# Nanobody mutations against a gamma-butyrobetaine hydroxylase-like protein

The target is a gamma-butyrobetaine hydroxylase-like N-terminal domain-containing protein from Nitrospirota.

Target sequence: MAEIVLEPKDMSWIDKGVLGIEWNDGHRGVYPVRYLRQQCPCAACVDEWTGERRLKADEVPLLIMLQDIESVGRYALQFKWSDGHDTGIYSYQLLRRLCQCDLCQPIKPTQPRSRKLL

Starting nanobody binder, numbered sequentially: QVQLQESGGGLVQPGSSLRLSCAASGFSIDEYYMHWVRQAPGKGPEWVSSIIRGSNIRNYATSVKGRFSISRDNPSKTLYLQMNSLRPEDSAVYYCAASSNFLLYGDVDEIDYRGQGTQVTVSS

This is the structural model for those sequences.
Amino acid sequence: MAEIVLEPKDMSWIDKGVLGIEWNDGHRGVYPVRYLRQQCPCAACVDEWTGERRLKADEVPLLIMLQDIESVGRYALQFKWSDGHDTGIYSYQLLRRLCQCDLCQPIKPTQPRSRKLL
Amino acid sequence: QVQLQESGGGLVQPGSSLRLSCAASGFSIDEYYMHWVRQAPGKGPEWVSSIIRGSNIRNYATSVKGRFSISRDNPSKTLYLQMNSLRPEDSAVYYCAASSNFLLYGDVDEIDYRGQGTQVTVSS
Repeated sequence: MAEIVLEPKDMSWIDKGVLGIEWNDGHRGVYPVRYLRQQCPCAACVDEWTGERRLKADEVPLLIMLQDIESVGRYALQFKWSDGHDTGIYSYQLLRRLCQCDLCQPIKPTQPRSRKLL
Repeated sequence: QVQLQESGGGLVQPGSSLRLSCAASGFSIDEYYMHWVRQAPGKGPEWVSSIIRGSNIRNYATSVKGRFSISRDNPSKTLYLQMNSLRPEDSAVYYCAASSNFLLYGDVDEIDYRGQGTQVTVSS
């Protein structure tokens, strides 16, 4: 293995039901656990051929809890959920993309540049 | 037979550092979630820090984050807790612990094994 891959350094609760992951790139990722469950990448939740989400967002319980975390090799985490679901393997690249902090949720500009005429 | 033995505690002044060690025998420490738990006199046990089995991913209680660092050395079967900037409220018996599940919510009732503890006293 010659490549350095993105890795989590630390995990902590930011708030009840909000997982924090500090990445080795210095980014602090923010992950509401219900959102993580809704984004499960396994074949029961996502059609692997079409990429369409099989799991509907409202099918995830409002009070879903994360029950356990296991590492998978050096590239992914597997989560166990209070609804009994445990088949999702979240690559570190996927987790980094799923971050819900303000920086990862871009704010679009609303002011057109053409108004500076005259 | 699973055994955990802590060492490195002592009496220190506020702002000091200590390094706790935990020698494990009878199992491989990378096959369990490893933890530090502390208990002050007359208080319930408090989860301090964990390391996820098979990885270097760590978790800390908010009261110690940024001051404490958990690590392990799998060949020597040793878990460490580096404690910096110690405060009087850190005074407790510190236990090394192992579990089959990650203690996501700091629930010390899910610990399978723990040692006898080492006393840390932070006093001026």

All structures and effects on binding here are computational predictions, not measurements.

## R58Q and F102I

If the binder takes R58Q and F102I, binding is likely to be far poorer. In the starting design, CDR2 residue R58 pairs its backbone with target K9 and M11 and forms a salt bridge with D10. In CDR3, F102 rests against target I69 and hydrogen-bonds to D68 through its backbone. Losing the charge pair or introducing β-branching may hurt, but the candidate has no reliable pose to check. The starting design remains the incumbent.

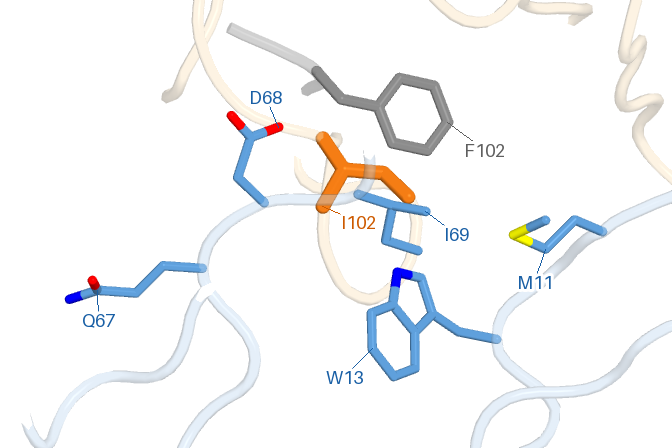
F102I near target M11, D68 and I69, with the old side chain gray, the new one orange and target residues blue. The close-ups each come from a single predicted structure, whose polar contacts are dashed; the discussion ignores those that don't recur across predictions.

## N101V and Y105G

Upon mutation to N101V and Y105G, the complex is predicted to form less readily. Binder N101 only grazes target D68, whereas Y105, also in CDR3, lies against target W13, M65 and L66 and hydrogen-bonds to the L66 backbone. The new pose is uncertain, but removing the tyrosine side chain seems the likelier cause. Neither mutation is kept.

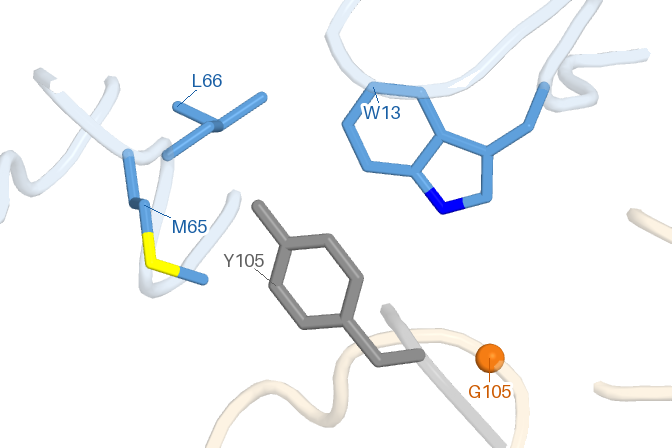
Y105G, overlaid on the incumbent's pose, beside target W13, M65 and L66.

## S55L and R58H

Our calculations indicate that S55L with R58H disfavors complex formation. In CDR2, a bulky leucine replaces a serine that brushes target S71, and a mostly neutral histidine replaces the arginine paired with target D10. Crowding or lost polar contact could be responsible, though the candidate cannot be placed with confidence. The incumbent stands.

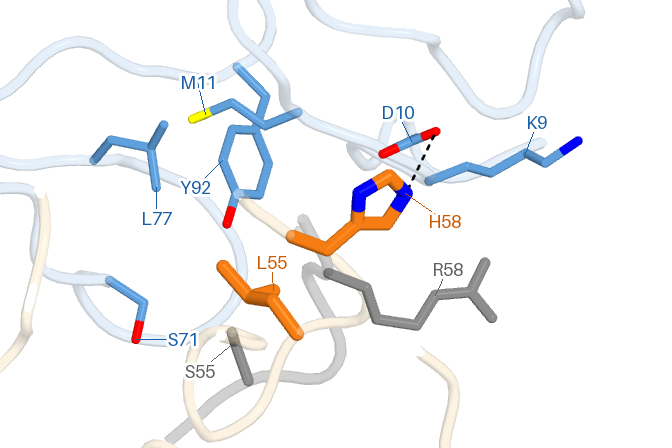
S55L and R58H with target K9, D10, M11 and S71.

## I57V and N101R

Carrying I57V and N101R, the modelled complex appears less stable than the incumbent's. Binder I57, in CDR2, sits against the nonpolar side chains of target P8 and M11, and the shorter valine may fill that space less well. Arginine adds positive charge near target D68, but the pose is too uncertain to show a pairing. The candidate is dropped.

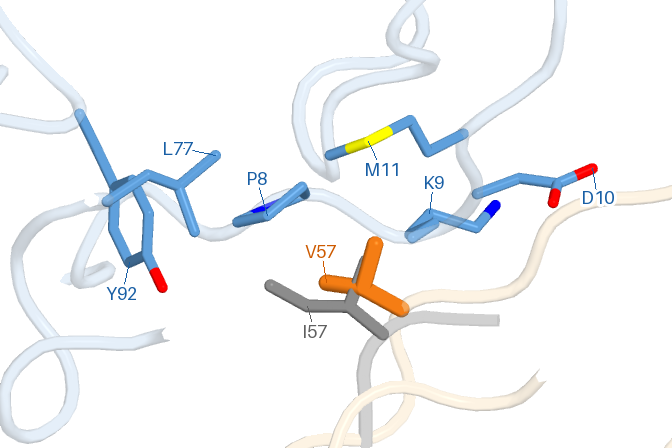
I57V among target P8, M11, L77 and Y92.

## Y33R and F102K

With Y33R and F102K, the binder is expected to bind much less tightly. Its CDR1 residue Y33 hydrogen-bonds to the backbone of target I69, the residue that binder F102 leans on. Two flexible, charged side chains probably suit the surroundings of this isoleucine poorly, although no dependable pose emerges. Both mutations are discarded.

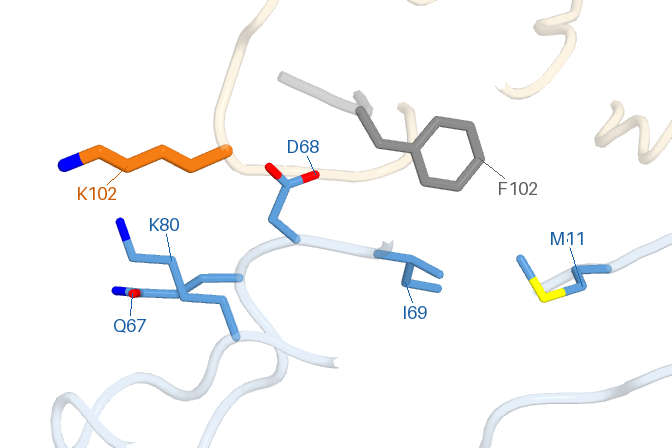
F102K, overlaid on the incumbent's pose, near target M11, D68 and I69.

## S100K and Y105G

Adding S100K and Y105G should, by prediction, make binding weaker. Binder S100, in CDR3, has no consistent target contact, while glycine again removes the ring lying along target W13, M65 and L66. The new contacts are unresolved. Two losses sharing Y105G suggest that the tyrosine matters, though neither isolates it. The incumbent is unchanged.

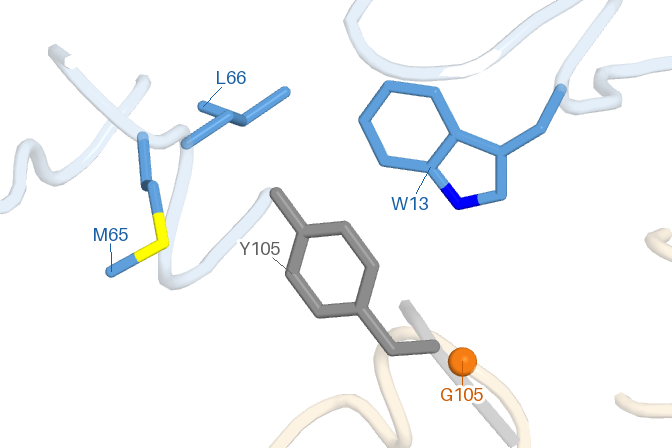
Y105G with target W13, M65 and L66.

## I57W and R58D

If I57W and R58D are made, predicted binding is far poorer. Tryptophan may be too large for the spot that binder I57 occupies against target P8 and M11. Aspartate turns the attraction to target D10 into a probable repulsion. Without a trustworthy pose both explanations stay open, and the candidate is set aside.

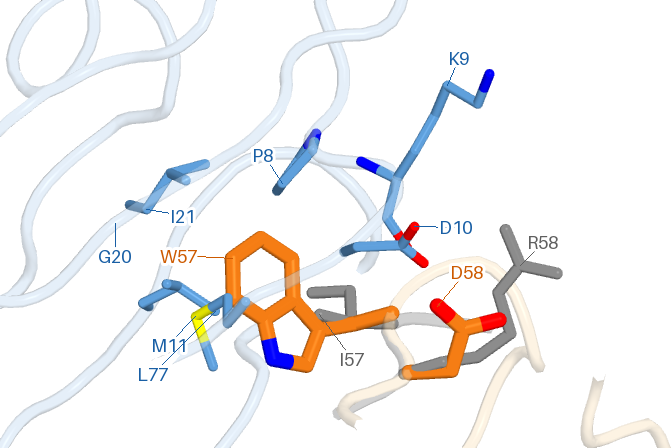
I57W and R58D, overlaid on the incumbent's pose, with target P8, K9, D10 and M11.

## G54D and N56V

Upon introducing G54D and N56V, the complex is computed to form less readily. Both CDR2 residues are peripheral: G54 skims target S71 and G73, and N56 skims target K9. These slight contacts do not explain the loss, and the new ones are uncertain. The loop may need glycine's flexibility. Neither mutation carries forward.

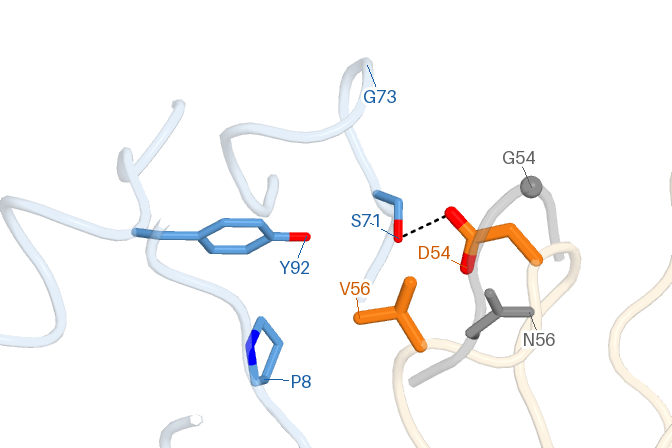
G54D and N56V near target P8, S71, G73 and Y92.

## G54A and N101E

Our calculations indicate that G54A with N101E works against complex formation. Even alanine may be awkward at binder position 54, beside target S71 and G73, while glutamate at 101 would bring a like charge toward target D68. Both are inferences, since the binding geometry is unsettled. The starting design is still the incumbent.

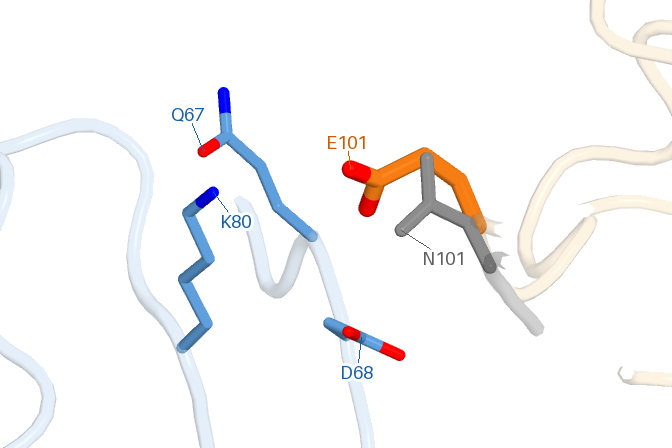
N101E near target Q67, D68 and K80.

## I52F and N101R

Carrying I52F and N101R, the modelled complex appears more stable than the incumbent's. In CDR2, I52 only just reaches target M11, I69 and S71, whereas the larger phenylalanine settles against hydrophobic M11 and I69. Binder R101 turns a glancing contact with target D68 into a salt bridge and hydrogen-bonds to the Q67 backbone. Target S71 also trades a hydrogen bond with the binder's R53 backbone for one with S55.

N101R also appears in the losing I57V candidate, so it does not guarantee a gain. Both mutations enter the new incumbent.

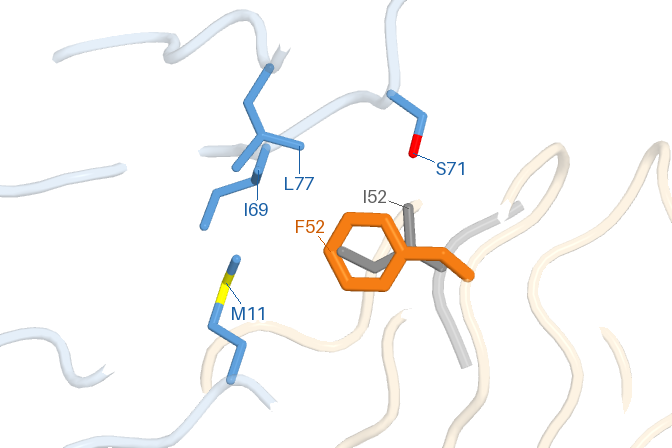
I52F with target M11, I69, S71 and L77.

## I57L and Y105M

With I57L and Y105M, the binder is expected to bind far less tightly. Leucine keeps the size of binder I57 but presents a different shape to target P8 and M11. Methionine lacks both the ring that Y105 sets against target W13 and the hydroxyl that bonds to the L66 backbone. The pose is unreliable, but hydrophobicity alone seems insufficient at one or both sites. The incumbent stays.

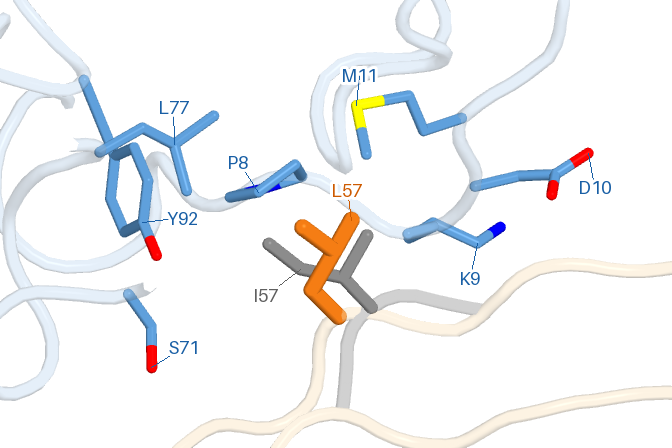
I57L among target P8, M11, L77 and Y92.

## S55G and L104F

Adding S55G and L104F is predicted to make binding much weaker. Glycine removes the binder hydroxyl that now bonds to target S71. In CDR3, L104 nestles among target W13, L66, Q67 and I69, with its backbone hydrogen-bonded to W13. A rigid ring may overfill that site, though no firm pose confirms it. Neither mutation is retained.

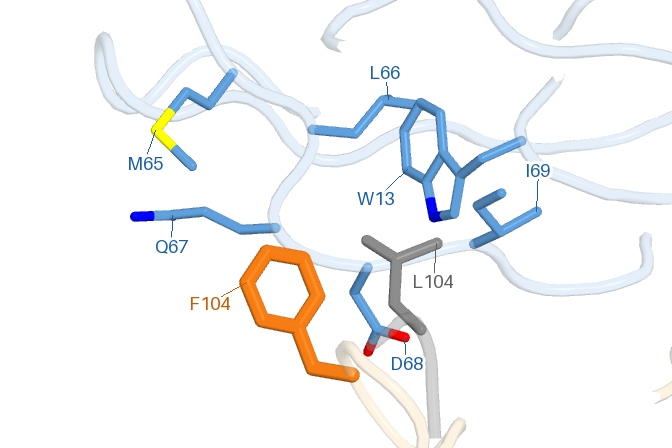
L104F, overlaid on the incumbent's pose, among target W13, L66, Q67 and I69.

## I57E and Y105D

If I57E and Y105D are made, binding is likely to be far poorer in the model. Acids replace the binder side chains covering target P8, M11 and W13. Burying charge against such nonpolar surfaces is costly, which plausibly explains the loss, although the new arrangement is unclear. The candidate is dropped.

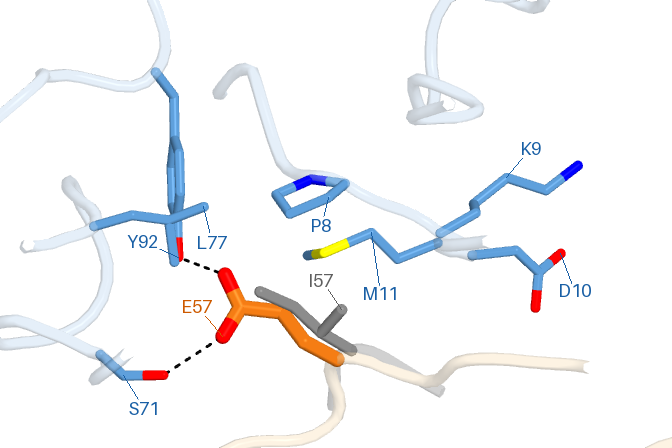
I57E near target P8, K9, D10 and M11.

## Y33F and F52L

Upon making Y33F and F52L, the complex is predicted to form about as readily. Without its hydroxyl, binder residue 33 loses the bond to the target's I69 backbone and rests against E70. Leucine at 52 contacts target I69 and S71 instead of M11 and I69.

Target S71 switches its hydrogen bond from binder S55 back to the R53 backbone. Binder R101 loses its bond to target Q67, and binder F102 eases off target I69. The exchanges appear to balance, and the incumbent keeps Y33 and F52.

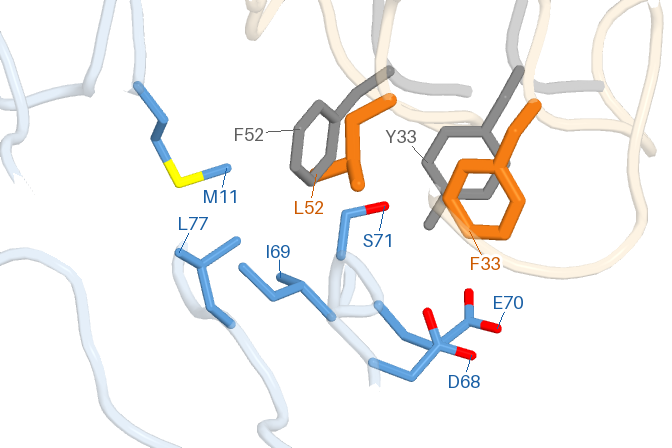
Y33F and F52L with target M11, I69, E70 and S71.

## R58T and N59H

Our calculations indicate that R58T with N59H favors complex formation. Binder R58 pairs with target D10 but also sits close to positively charged K9. Threonine keeps the backbone pairing with target K9 and M11, removes the like charge, and hydrogen-bonds to D10 and the K9 backbone. Glutamine and histidine at 58 appear in losing candidates, so any benefit may depend on threonine's short hydroxyl-bearing side chain as well as its neutrality.

Next along CDR2, N59 only brushes target M11 and S12, while histidine bonds to the M11 backbone. Binder I57 and Y60 gain contact with target D10. In CDR3, R101 loses its bond to target Q67, and binder F102 and L104 loosen from target I69 and Q67 respectively. Both mutations join the incumbent.

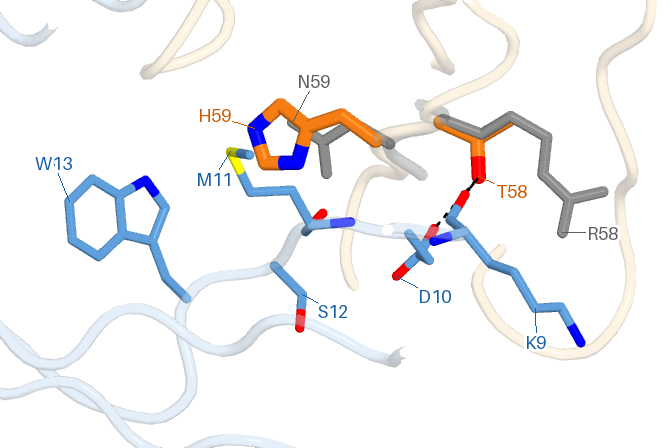
R58T and N59H along target K9, D10, M11 and S12.

## R53K and I57N

Carrying R53K and I57N, the modelled complex appears far less stable than the incumbent's. In this incumbent, CDR2 residue R53 meets target E70 and S71 only lightly, and lysine preserves its charge. Binder I57 lies against target P8, D10 and M11, making polar asparagine the stronger suspect, though the candidate's pose is in doubt. Both mutations are discarded.

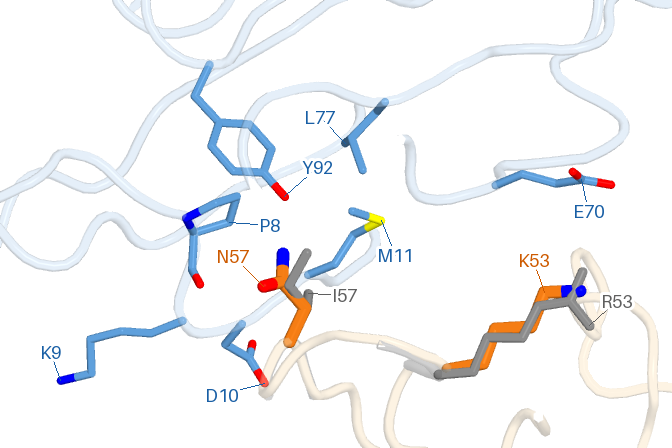
R53K and I57N, overlaid on the incumbent's pose, with target P8, D10, M11 and E70.

## F102L and D107N

With F102L and D107N, the binder is expected to bind more tightly. Its F102 by now only skims target M11, D68 and I69. The smaller leucine restores close contact with I69 and a backbone hydrogen bond to D68, suggesting a better fit. Binder R101 now lies against target D68 without a salt bridge. CDR3 position 107 has no lasting target contact before or after, so contacts cannot explain any share it has in the gain. Both mutations are kept.

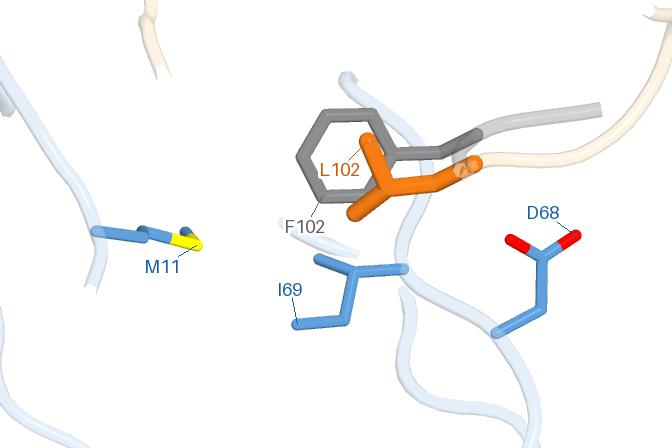
F102L with target M11, D68 and I69.

## I52F, R58T, N59H, N101R, F102L and D107N together

The best design carries these six mutations. It is predicted to bind far better than the starting nanobody, with a confidently modelled interface.

Final sequence: QVQLQESGGGLVQPGSSLRLSCAASGFSIDEYYMHWVRQAPGKGPEWVSSIFRGSNITHYATSVKGRFSISRDNPSKTLYLQMNSLRPEDSAVYYCAASSRLLLYGNVDEIDYRGQGTQVTVSS

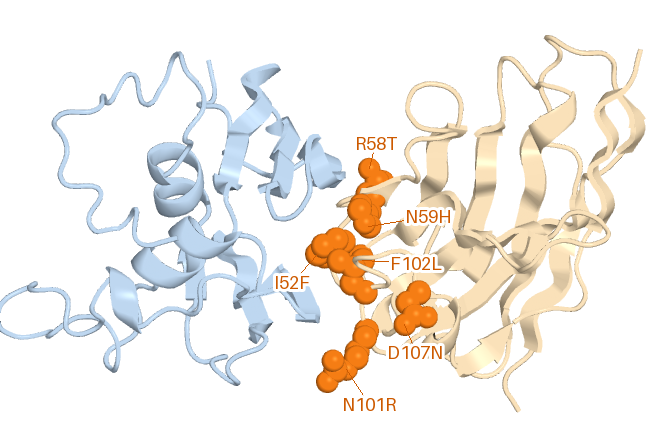
The whole final complex, with the target pale blue, the binder pale orange and side chains that differ from the start as orange spheres.

The predictions favor a binder that grips two target stretches, P8 to W13 and M65 to S71, with backbone hydrogen bonds and closely fitted nonpolar side chains. Because mutations come in pairs, preferences at single positions are inferred.

Along the first stretch, they favor isoleucine at binder position 57 and hydrogen-bonding threonine and histidine at 58 and 59. Framework Y60 and K65 meet target D10, the lysine through a salt bridge. Hydrophobic F52 and L104 and aromatic Y105 of the binder span both stretches. Along the second, the favored binder sets leucine at 102 against target I69 and arginine at 101 against D68. Its R53 forms a salt bridge with target E70, and its S55 and Y33 hydroxyls bond to target S71 and the I69 backbone, although Y33F with F52L is tolerated.

The predictions argue against replacing binder G54, I57 or Y105, since every candidate that does so fares worse. More tentatively, they disfavor a larger residue at 104, acids at 58 or 101 facing the target's aspartates, and positive charges at 33 and 102 around target I69.